Designing a minibinder against ArsR1

The surface this binder covers lies on ArsR1, an arsenic resistance transcriptional regulator from Pseudomonas putida. It runs from a helix bearing glutamine, proline and arginine side chains across to a pair of strands and the loop that joins them. All the structures and outcomes that follow are computed, so they are plausible forecasts that no experiment has checked.

Target sequence: MAVRAFPGGHMREILTPPIVFKCLADDTRARMTLLIAREGELCVCELTHALELSQPKISRHLAQLREAGILMDRRKGQWVYYRLHPEVPQWVDAMLKGVVDANQEWLSPDALRLAEMGERPQSPVACA

Starting binder, 63 residues: NDEISPEIEAEIERAARDVKESGSLDRAVEVYRKVKNSPQQNILAYELVDVMTDEELDALFAQ

Predicted complex (target, then binder):
Amino acid sequence: MAVRAFPGGHMREILTPPIVFKCLADDTRARMTLLIAREGELCVCELTHALELSQPKISRHLAQLREAGILMDRRKGQWVYYRLHPEVPQWVDAMLKGVVDANQEWLSPDALRLAEMGERPQSPVACA
Amino acid sequence: NDEISPEIEAEIERAARDVKESGSLDRAVEVYRKVKNSPQQNILAYELVDVMTDEELDALFAQ
Repeated sequence: MAVRAFPGGHMREILTPPIVFKCLADDTRARMTLLIAREGELCVCELTHALELSQPKISRHLAQLREAGILMDRRKGQWVYYRLHPEVPQWVDAMLKGVVDANQEWLSPDALRLAEMGERPQSPVACA
Repeated sequence: NDEISPEIEAEIERAARDVKESGSLDRAVEVYRKVKNSPQQNILAYELVDVMTDEELDALFAQ
């Protein structure tokens, strides 16, 4: 099984089921990925609040998901946002949506903390 | 606005460069003290996650 060639750095590996399942076999990475799939896009501060984890732990897990090609980041000023990578295979996108739909009770505490968050940066008036 | 201070952004970049090139964490410690009570600590973590070990990063943000 071949790793794709790279010029000057690592290329994103092809997302096979074992790669996806191994990456998501962590409670935190599963929760953050499902929450992002549900919401569309979330920033690091929203994830630290929703998941009740420290900044470095959240950032570390997000970096792992980005390196795997499951998430894509974008930076805007003092905020870093994450979304499902637009190039994830269709089966990955469909699987994540199905898992969200089937496991809403499992995500409910995280989703509730996120919904009740008073200072979310996604608004044009951030931290209002 | 949500803009990062250019001075803080430059300090973060210097801190990450120092870690990558020399392994020195001194500048990262100094920058953390400036940003630890603001959203700018998110940018610091974002830039350092690729150049610090997990243990170093946890220790930095625990101070």

The binder meets this surface mainly through its third and fourth helices and its N-terminal end. Each trial mutates the reference, meaning the best design so far, and is judged against it. Mutations carry forward only when they produce a new reference.

Q: Trial 1 combines D2L, I43Q and D54W. Binder D2 hydrogen-bonds to target Q78 and W79, I43 rests against target R75 and Q78, and D54 forms a salt bridge with target R60. What happens?

A: Predicted binding is much weaker, and the binder has no reliable placement. Losing a charge pair and a nonpolar contact together could explain this, though no single mutation can be blamed.

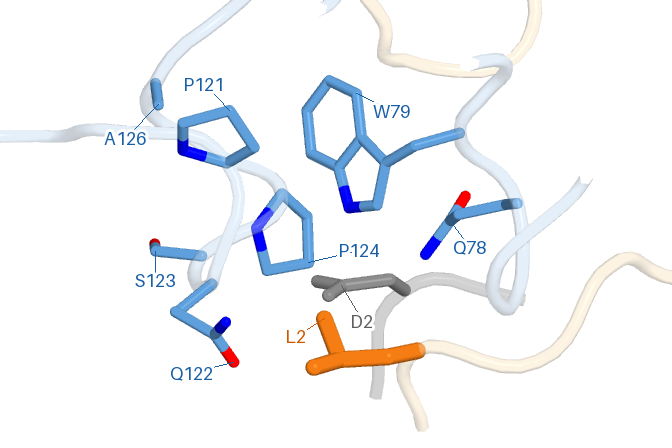
D2L near target Q78, W79 and P124, with the old side chain gray, the new one orange and target residues blue. These views use one predicted model apiece and draw its polar contacts as dashes; the discussion ignores those that don't recur across predictions.

Q: Trial 2 makes A16L, P39E and Q41F. Binder A16 has no lasting target contact, while in helix 3, P39 lies against target Q78 and W79 and Q41 grazes target Q55. How does it fare?

A: The result is a large predicted loss, with no dependable structure. One possibility is that proline's rigid ring suits the target loop better than a flexible, charged glutamate.

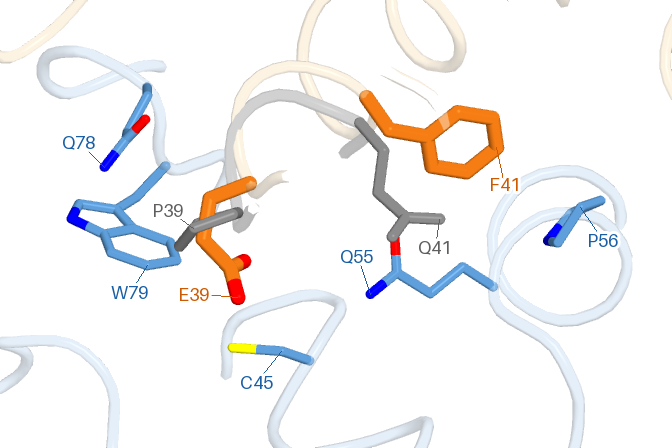
P39E and Q41F near target Q55, Q78 and W79.

Q: Trial 3 makes Q41N alone, shortening the amide side chain that grazes target Q55. Does one carbon matter?

A: The modelled interaction gets weaker. Binder N41 hydrogen-bonds to target Q55, but binder D2 lets go of target W79, and binder I4 of target G77. Those losses may outweigh the contacts gained along helix 3.

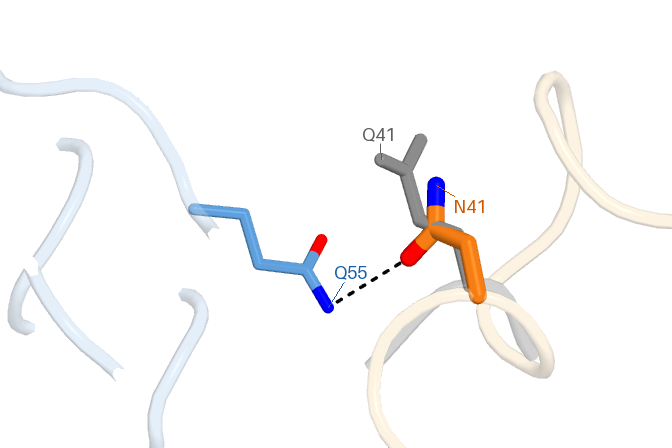
Q41N beside target Q55.

Q: What about Q41L, D50K and D54S in trial 4? Binder Q41 brushes target Q55, loop residue D50 pairs with target R66 near the like-charged E67, and binder D54 pairs with target R60.

A: This design is less likely to bind, by the model, and its position is uncertain. Removing acids that face arginines probably costs more than any relief of repulsion from target E67.

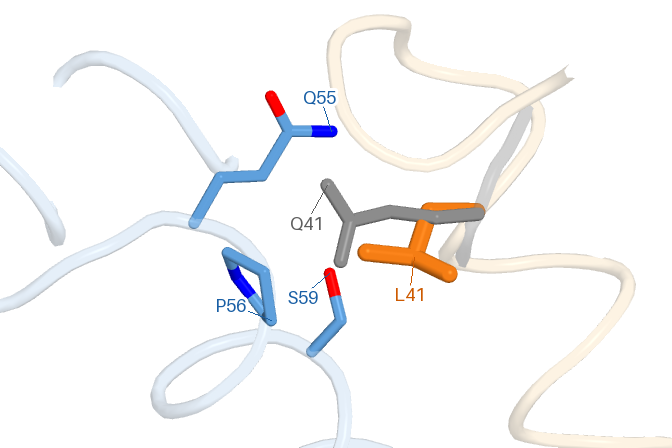
Q41L near target Q55, P56 and S59, with the old binder overlaid on the new pose.

Q: Trial 5 brings E9Q, P39L and Q41Y. Binder E9, in helix 1, forms a salt bridge with target R75, P39 touches target Q78 and W79, and Q41 skims target Q55. Which way does it go?

A: The set is predicted to diminish binding sharply, leaving no trustworthy contacts. As in trial 2, the proline goes and position 41 turns aromatic, so either change may be responsible.

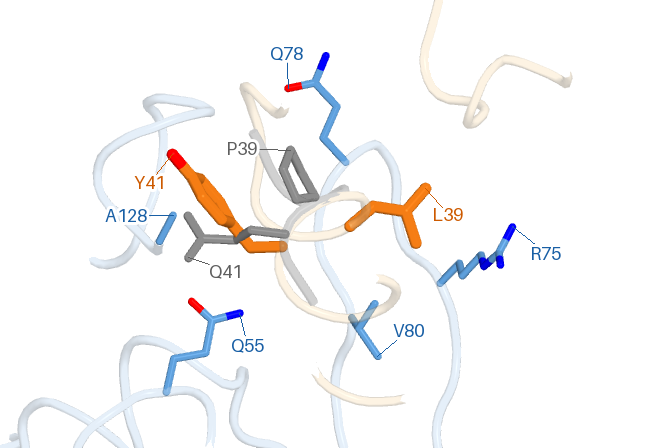
P39L and Q41Y near target Q55, R75 and Q78, with the old binder overlaid on the new pose.

Q: Trial 6 tries I4R, E9W and I43T. Binder I4 leans on target G77 and Q78, while binder E9 and I43 both meet target R75. What follows?

A: The modelled interaction gets far weaker, and no clear arrangement emerges. Trading an acid and nonpolar contacts for added positive charge plausibly suits the area around target R75 poorly.

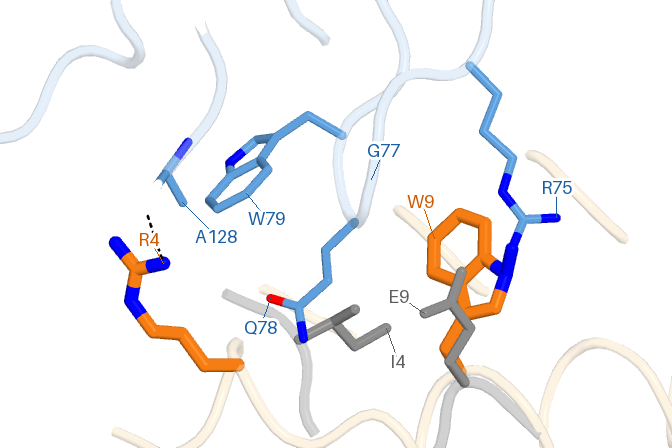
I4R and E9W near target R75, G77 and Q78, with the old binder overlaid on the new pose.

Q: In trial 7 come E3P, D50F and L57F. Binder E3 hardly reaches target Q78, D50 pairs with target R66, and L57, in helix 4, sits against target P56. What do the rings do?

A: They bring a large predicted loss, without a settled binding position. A missing salt bridge or crowding at the target's proline could contribute.

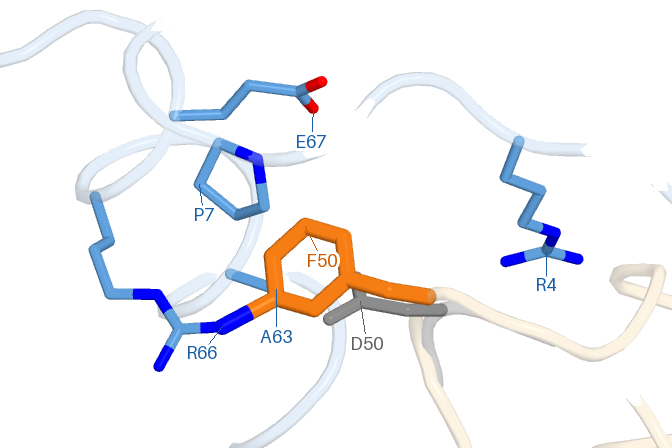
D50F near target A63, R66 and E67.

Q: Trial 8 joins Q41N, N42H and D58E. Binder Q41 grazes target Q55, N42 hydrogen-bonds to that glutamine and touches target V44, and D58 pairs with target R60. What is the effect?

A: Predicted binding is weaker. Binder N41 bonds to target Q55, H42 leaves it for target W79 and the Q78 backbone, and E58 shifts to target P56 and K57. Since Q41N was unfavorable alone, it may account for the decline.

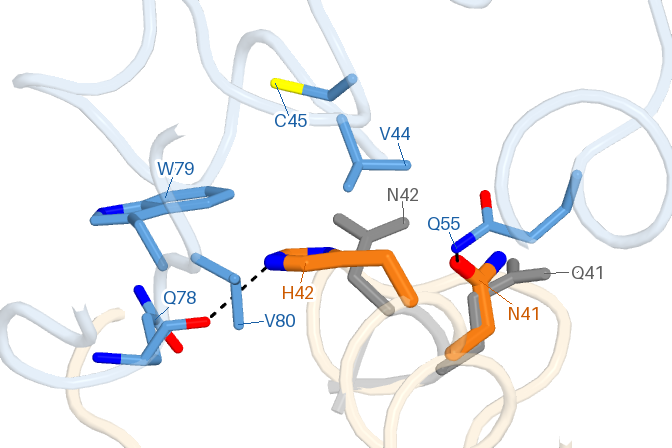
N42H and Q41N near target V44, Q55, Q78 and W79.

Q: Trial 9 introduces I43Y, E47Y and D58Q. Binder I43 contacts target R75 and Q78, while binder E47 and D58 form salt bridges with target R75 and R60 respectively. How does this compare?

A: By the model, binding becomes less likely. Binder Y43 spreads across target R75 and Q78 through V80, Y47 hydrogen-bonds to target R75, and Q58 lies against target P56 and K57. The wider contact may not repay the negative charge lost opposite an arginine-rich surface.

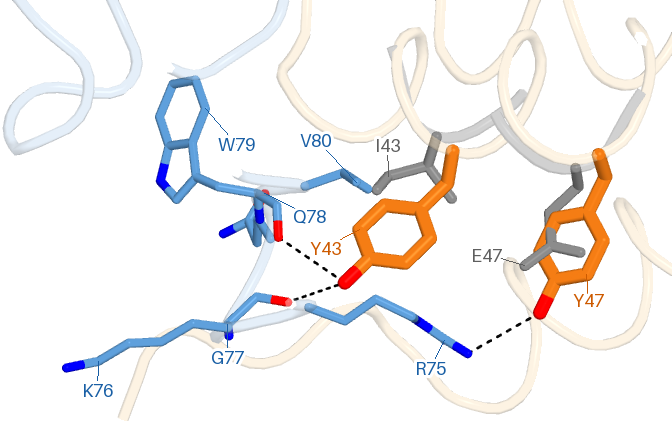
I43Y and E47Y near target R75, Q78, W79 and V80.

Q: Trial 10 isolates D58E, lengthening the helix 4 acid paired with target R60. What does the extra reach do?

A: Predicted binding is essentially unchanged. Binder E58 instead hydrogen-bonds to target S54 and rests on target P56 and K57. The original salt bridge seems replaceable, perhaps because binder D54 still serves that arginine. The reference stays.

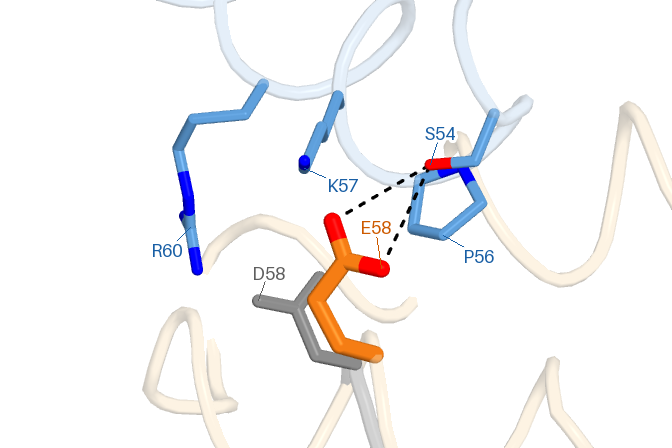
D58E among target S54, P56, K57 and R60.

Q: Trial 11 makes V49D, in helix 3, where valine lies against target R60 and A63. How does an acid do beside this arginine?

A: Predicted binding is far weaker, and the binder cannot be placed with confidence. The site probably needs nonpolar contact with the alanine and the arginine's carbon chain. Burying a carboxylate means stripping away its water, a cost that a nearby positive charge need not repay.

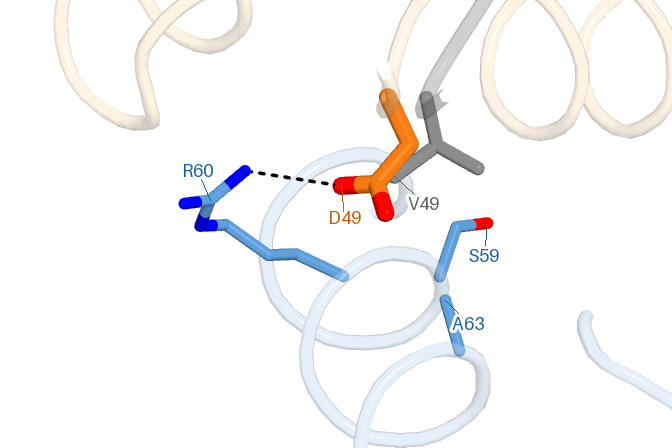
V49D facing target S59, R60 and A63.

Q: Trial 12 makes E9Q by itself, neutralizing a binder acid paired with target R75. What changes?

A: There is a slight predicted gain, and this becomes the reference. Binder Q9 holds target R75 through a hydrogen bond, binder Q40 now touches target Q78, and binder N42 switches from target Q55 to the Q78 backbone. The small benefit may come from these adjustments at the loop.

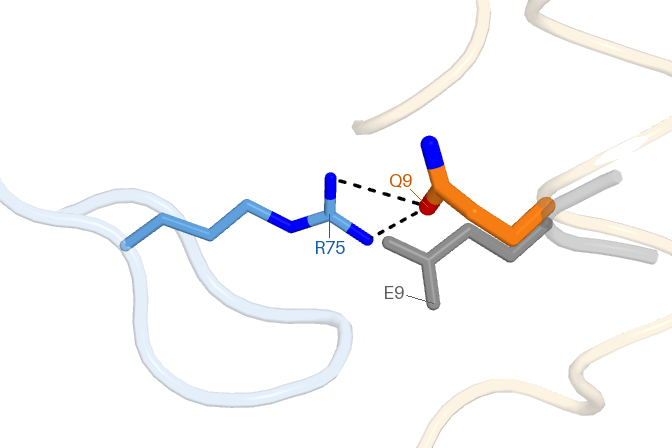
E9Q beside target R75.

Q: Trial 13 applies Q9E, Q40S and A45V. Binder Q9 hydrogen-bonds to target R75, while in helix 3, Q40 rests on target Q78 and A45 only brushes target Q55 and S59. Where does this lead?

A: The combination is predicted to boost binding and becomes the reference. Binder E9 regains its salt bridge as binder E47 loses its own. Binder S40 hydrogen-bonds to target Q78 through backbone and side chain, and V45 settles against target Q55, to which binder Q41 and N42 now bond. Because Q9E merely undoes a slight gain, serine's short polar reach or valine's added bulk probably helps, though neither is isolated.

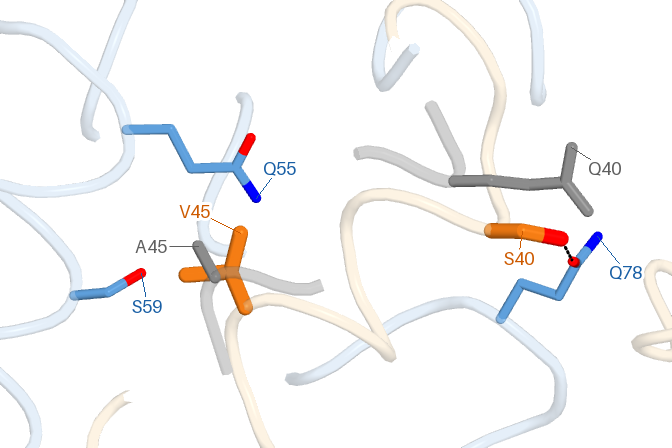
A45V and Q40S near target Q55, S59 and Q78.

Q: Trial 14 alters helix 3 with P39T, N42Q and I43N. Binder P39 now touches target Q78 and P124, N42 bonds to target Q55 and the Q78 backbone, and I43 meets target R75 and Q78. What results?

A: The design is much less likely to bind, by the model, which finds no convincing fit. These residues all face target Q78, so a disrupted grip on that loop is a reasonable guess.

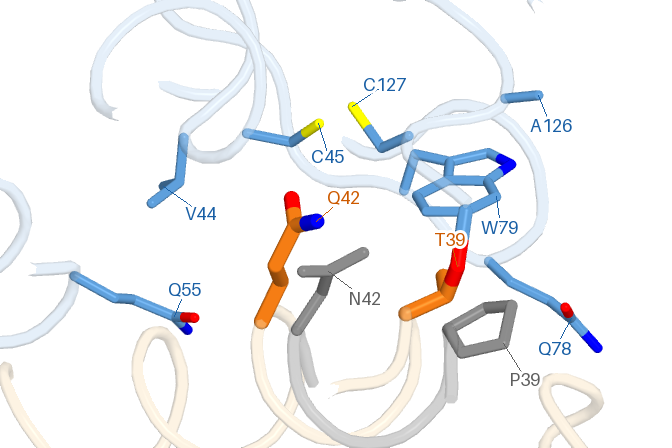
N42Q and P39T near target Q55, Q78 and W79.

Q: Trial 15 uses N37I, D54W and F61M. Binder loop residue N37 skims target A128, D54 pairs with target R60, and F61 covers target Q55 and P56. Stronger or weaker?

A: The modelled interaction gets much weaker, with no credible placement. Every trial replacing binder D54 has lost ground, suggesting that its salt bridge matters, although other mutations always came along.

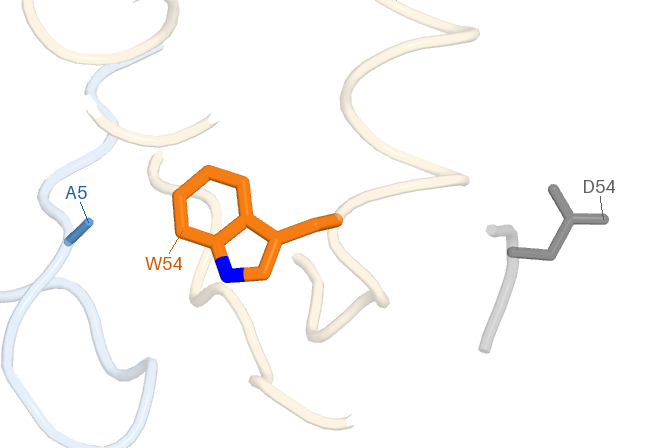
D54W near target A5, with the old binder overlaid on the new pose.

Q: Trial 16 makes Y46W, V49I and E55D. Binder Y46, in helix 3, hydrogen-bonds to target D73 and touches target V80, V49 lies against target S59, R60 and A63, and E55 has no regular partner. What happens here?

A: Predicted binding is stronger, and this is the new reference. Binder W46 keeps the tyrosine's contacts and adds target R75, I49 keeps the valine's partners, and D55 stays uninvolved. The broader ring still donates a hydrogen bond, and isoleucine remains nonpolar where aspartate fared badly, so either may fill the interface better.

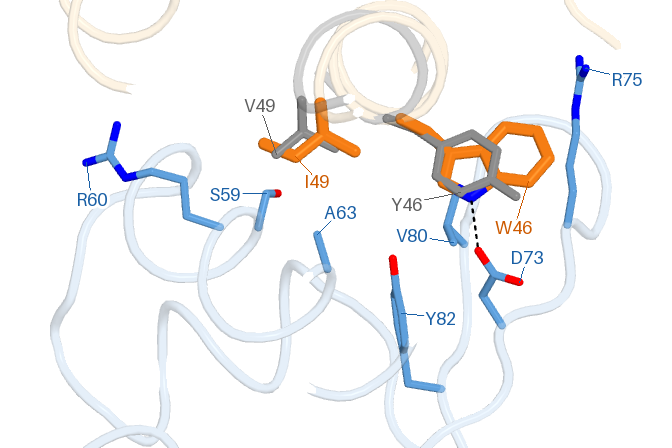
Y46W and V49I near target S59, R60, A63, D73, R75 and V80.

Q: Trial 17 combines E3S, D58Q and F61G. Binder E3 grazes target G77 and Q78, D58 pairs with target R60, and F61 lies over target Q55 and P56. How does it turn out?

A: A large predicted loss follows, and the contacts cannot be read reliably. Glycine removes the aromatic ring and tends to loosen helices, which may hurt alongside the lost charges.

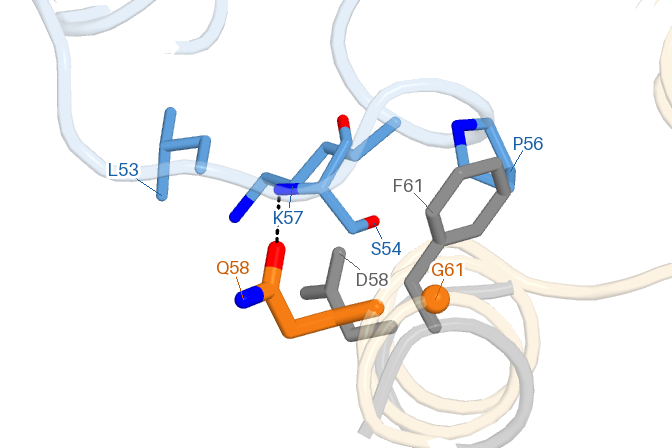
D58Q and F61G near target S54, P56 and K57, with the old binder overlaid on the new pose.

The best design is that of trial 16, whose predicted binding is far stronger than at the start and whose interface is modelled with confidence. It carries Q40S, A45V, Y46W, V49I and E55D, with position 9 back at glutamate.

Final binder: NDEISPEIEAEIERAARDVKESGSLDRAVEVYRKVKNSPSQNILVWELIDVMTDDELDALFAQ

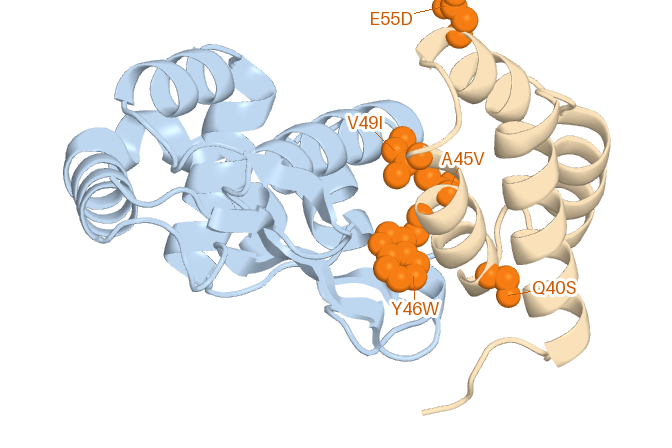
The whole final complex, with the target pale blue, the binder pale orange and side chains that differ from the start as orange spheres.

The predictions favor a binder whose third helix presents a nonpolar center: I43 against target R75 and Q78, V45 against target Q55, and a branched hydrophobic residue at 49 against target S59, R60 and A63. At 46 they favor a large aromatic that can hydrogen-bond to target D73. Binder P39 and the small polar S40 and N42 hold the target loop at Q78, while binder Q41 bonds to target Q55, and binder L57 and F61 cover target P56.

Around this center, the predictions favor acids at binder 50 and 54, facing target R66 and R60, while 9 accepts glutamine and 58 accepts glutamate. Most of these preferences are inferred from grouped mutations. The clearest things to avoid are an acid at 49 and shortening 41 to asparagine. With less certainty, the predictions also argue against replacing P39, making 43 polar, stripping the ring from 61 or removing several acids at once.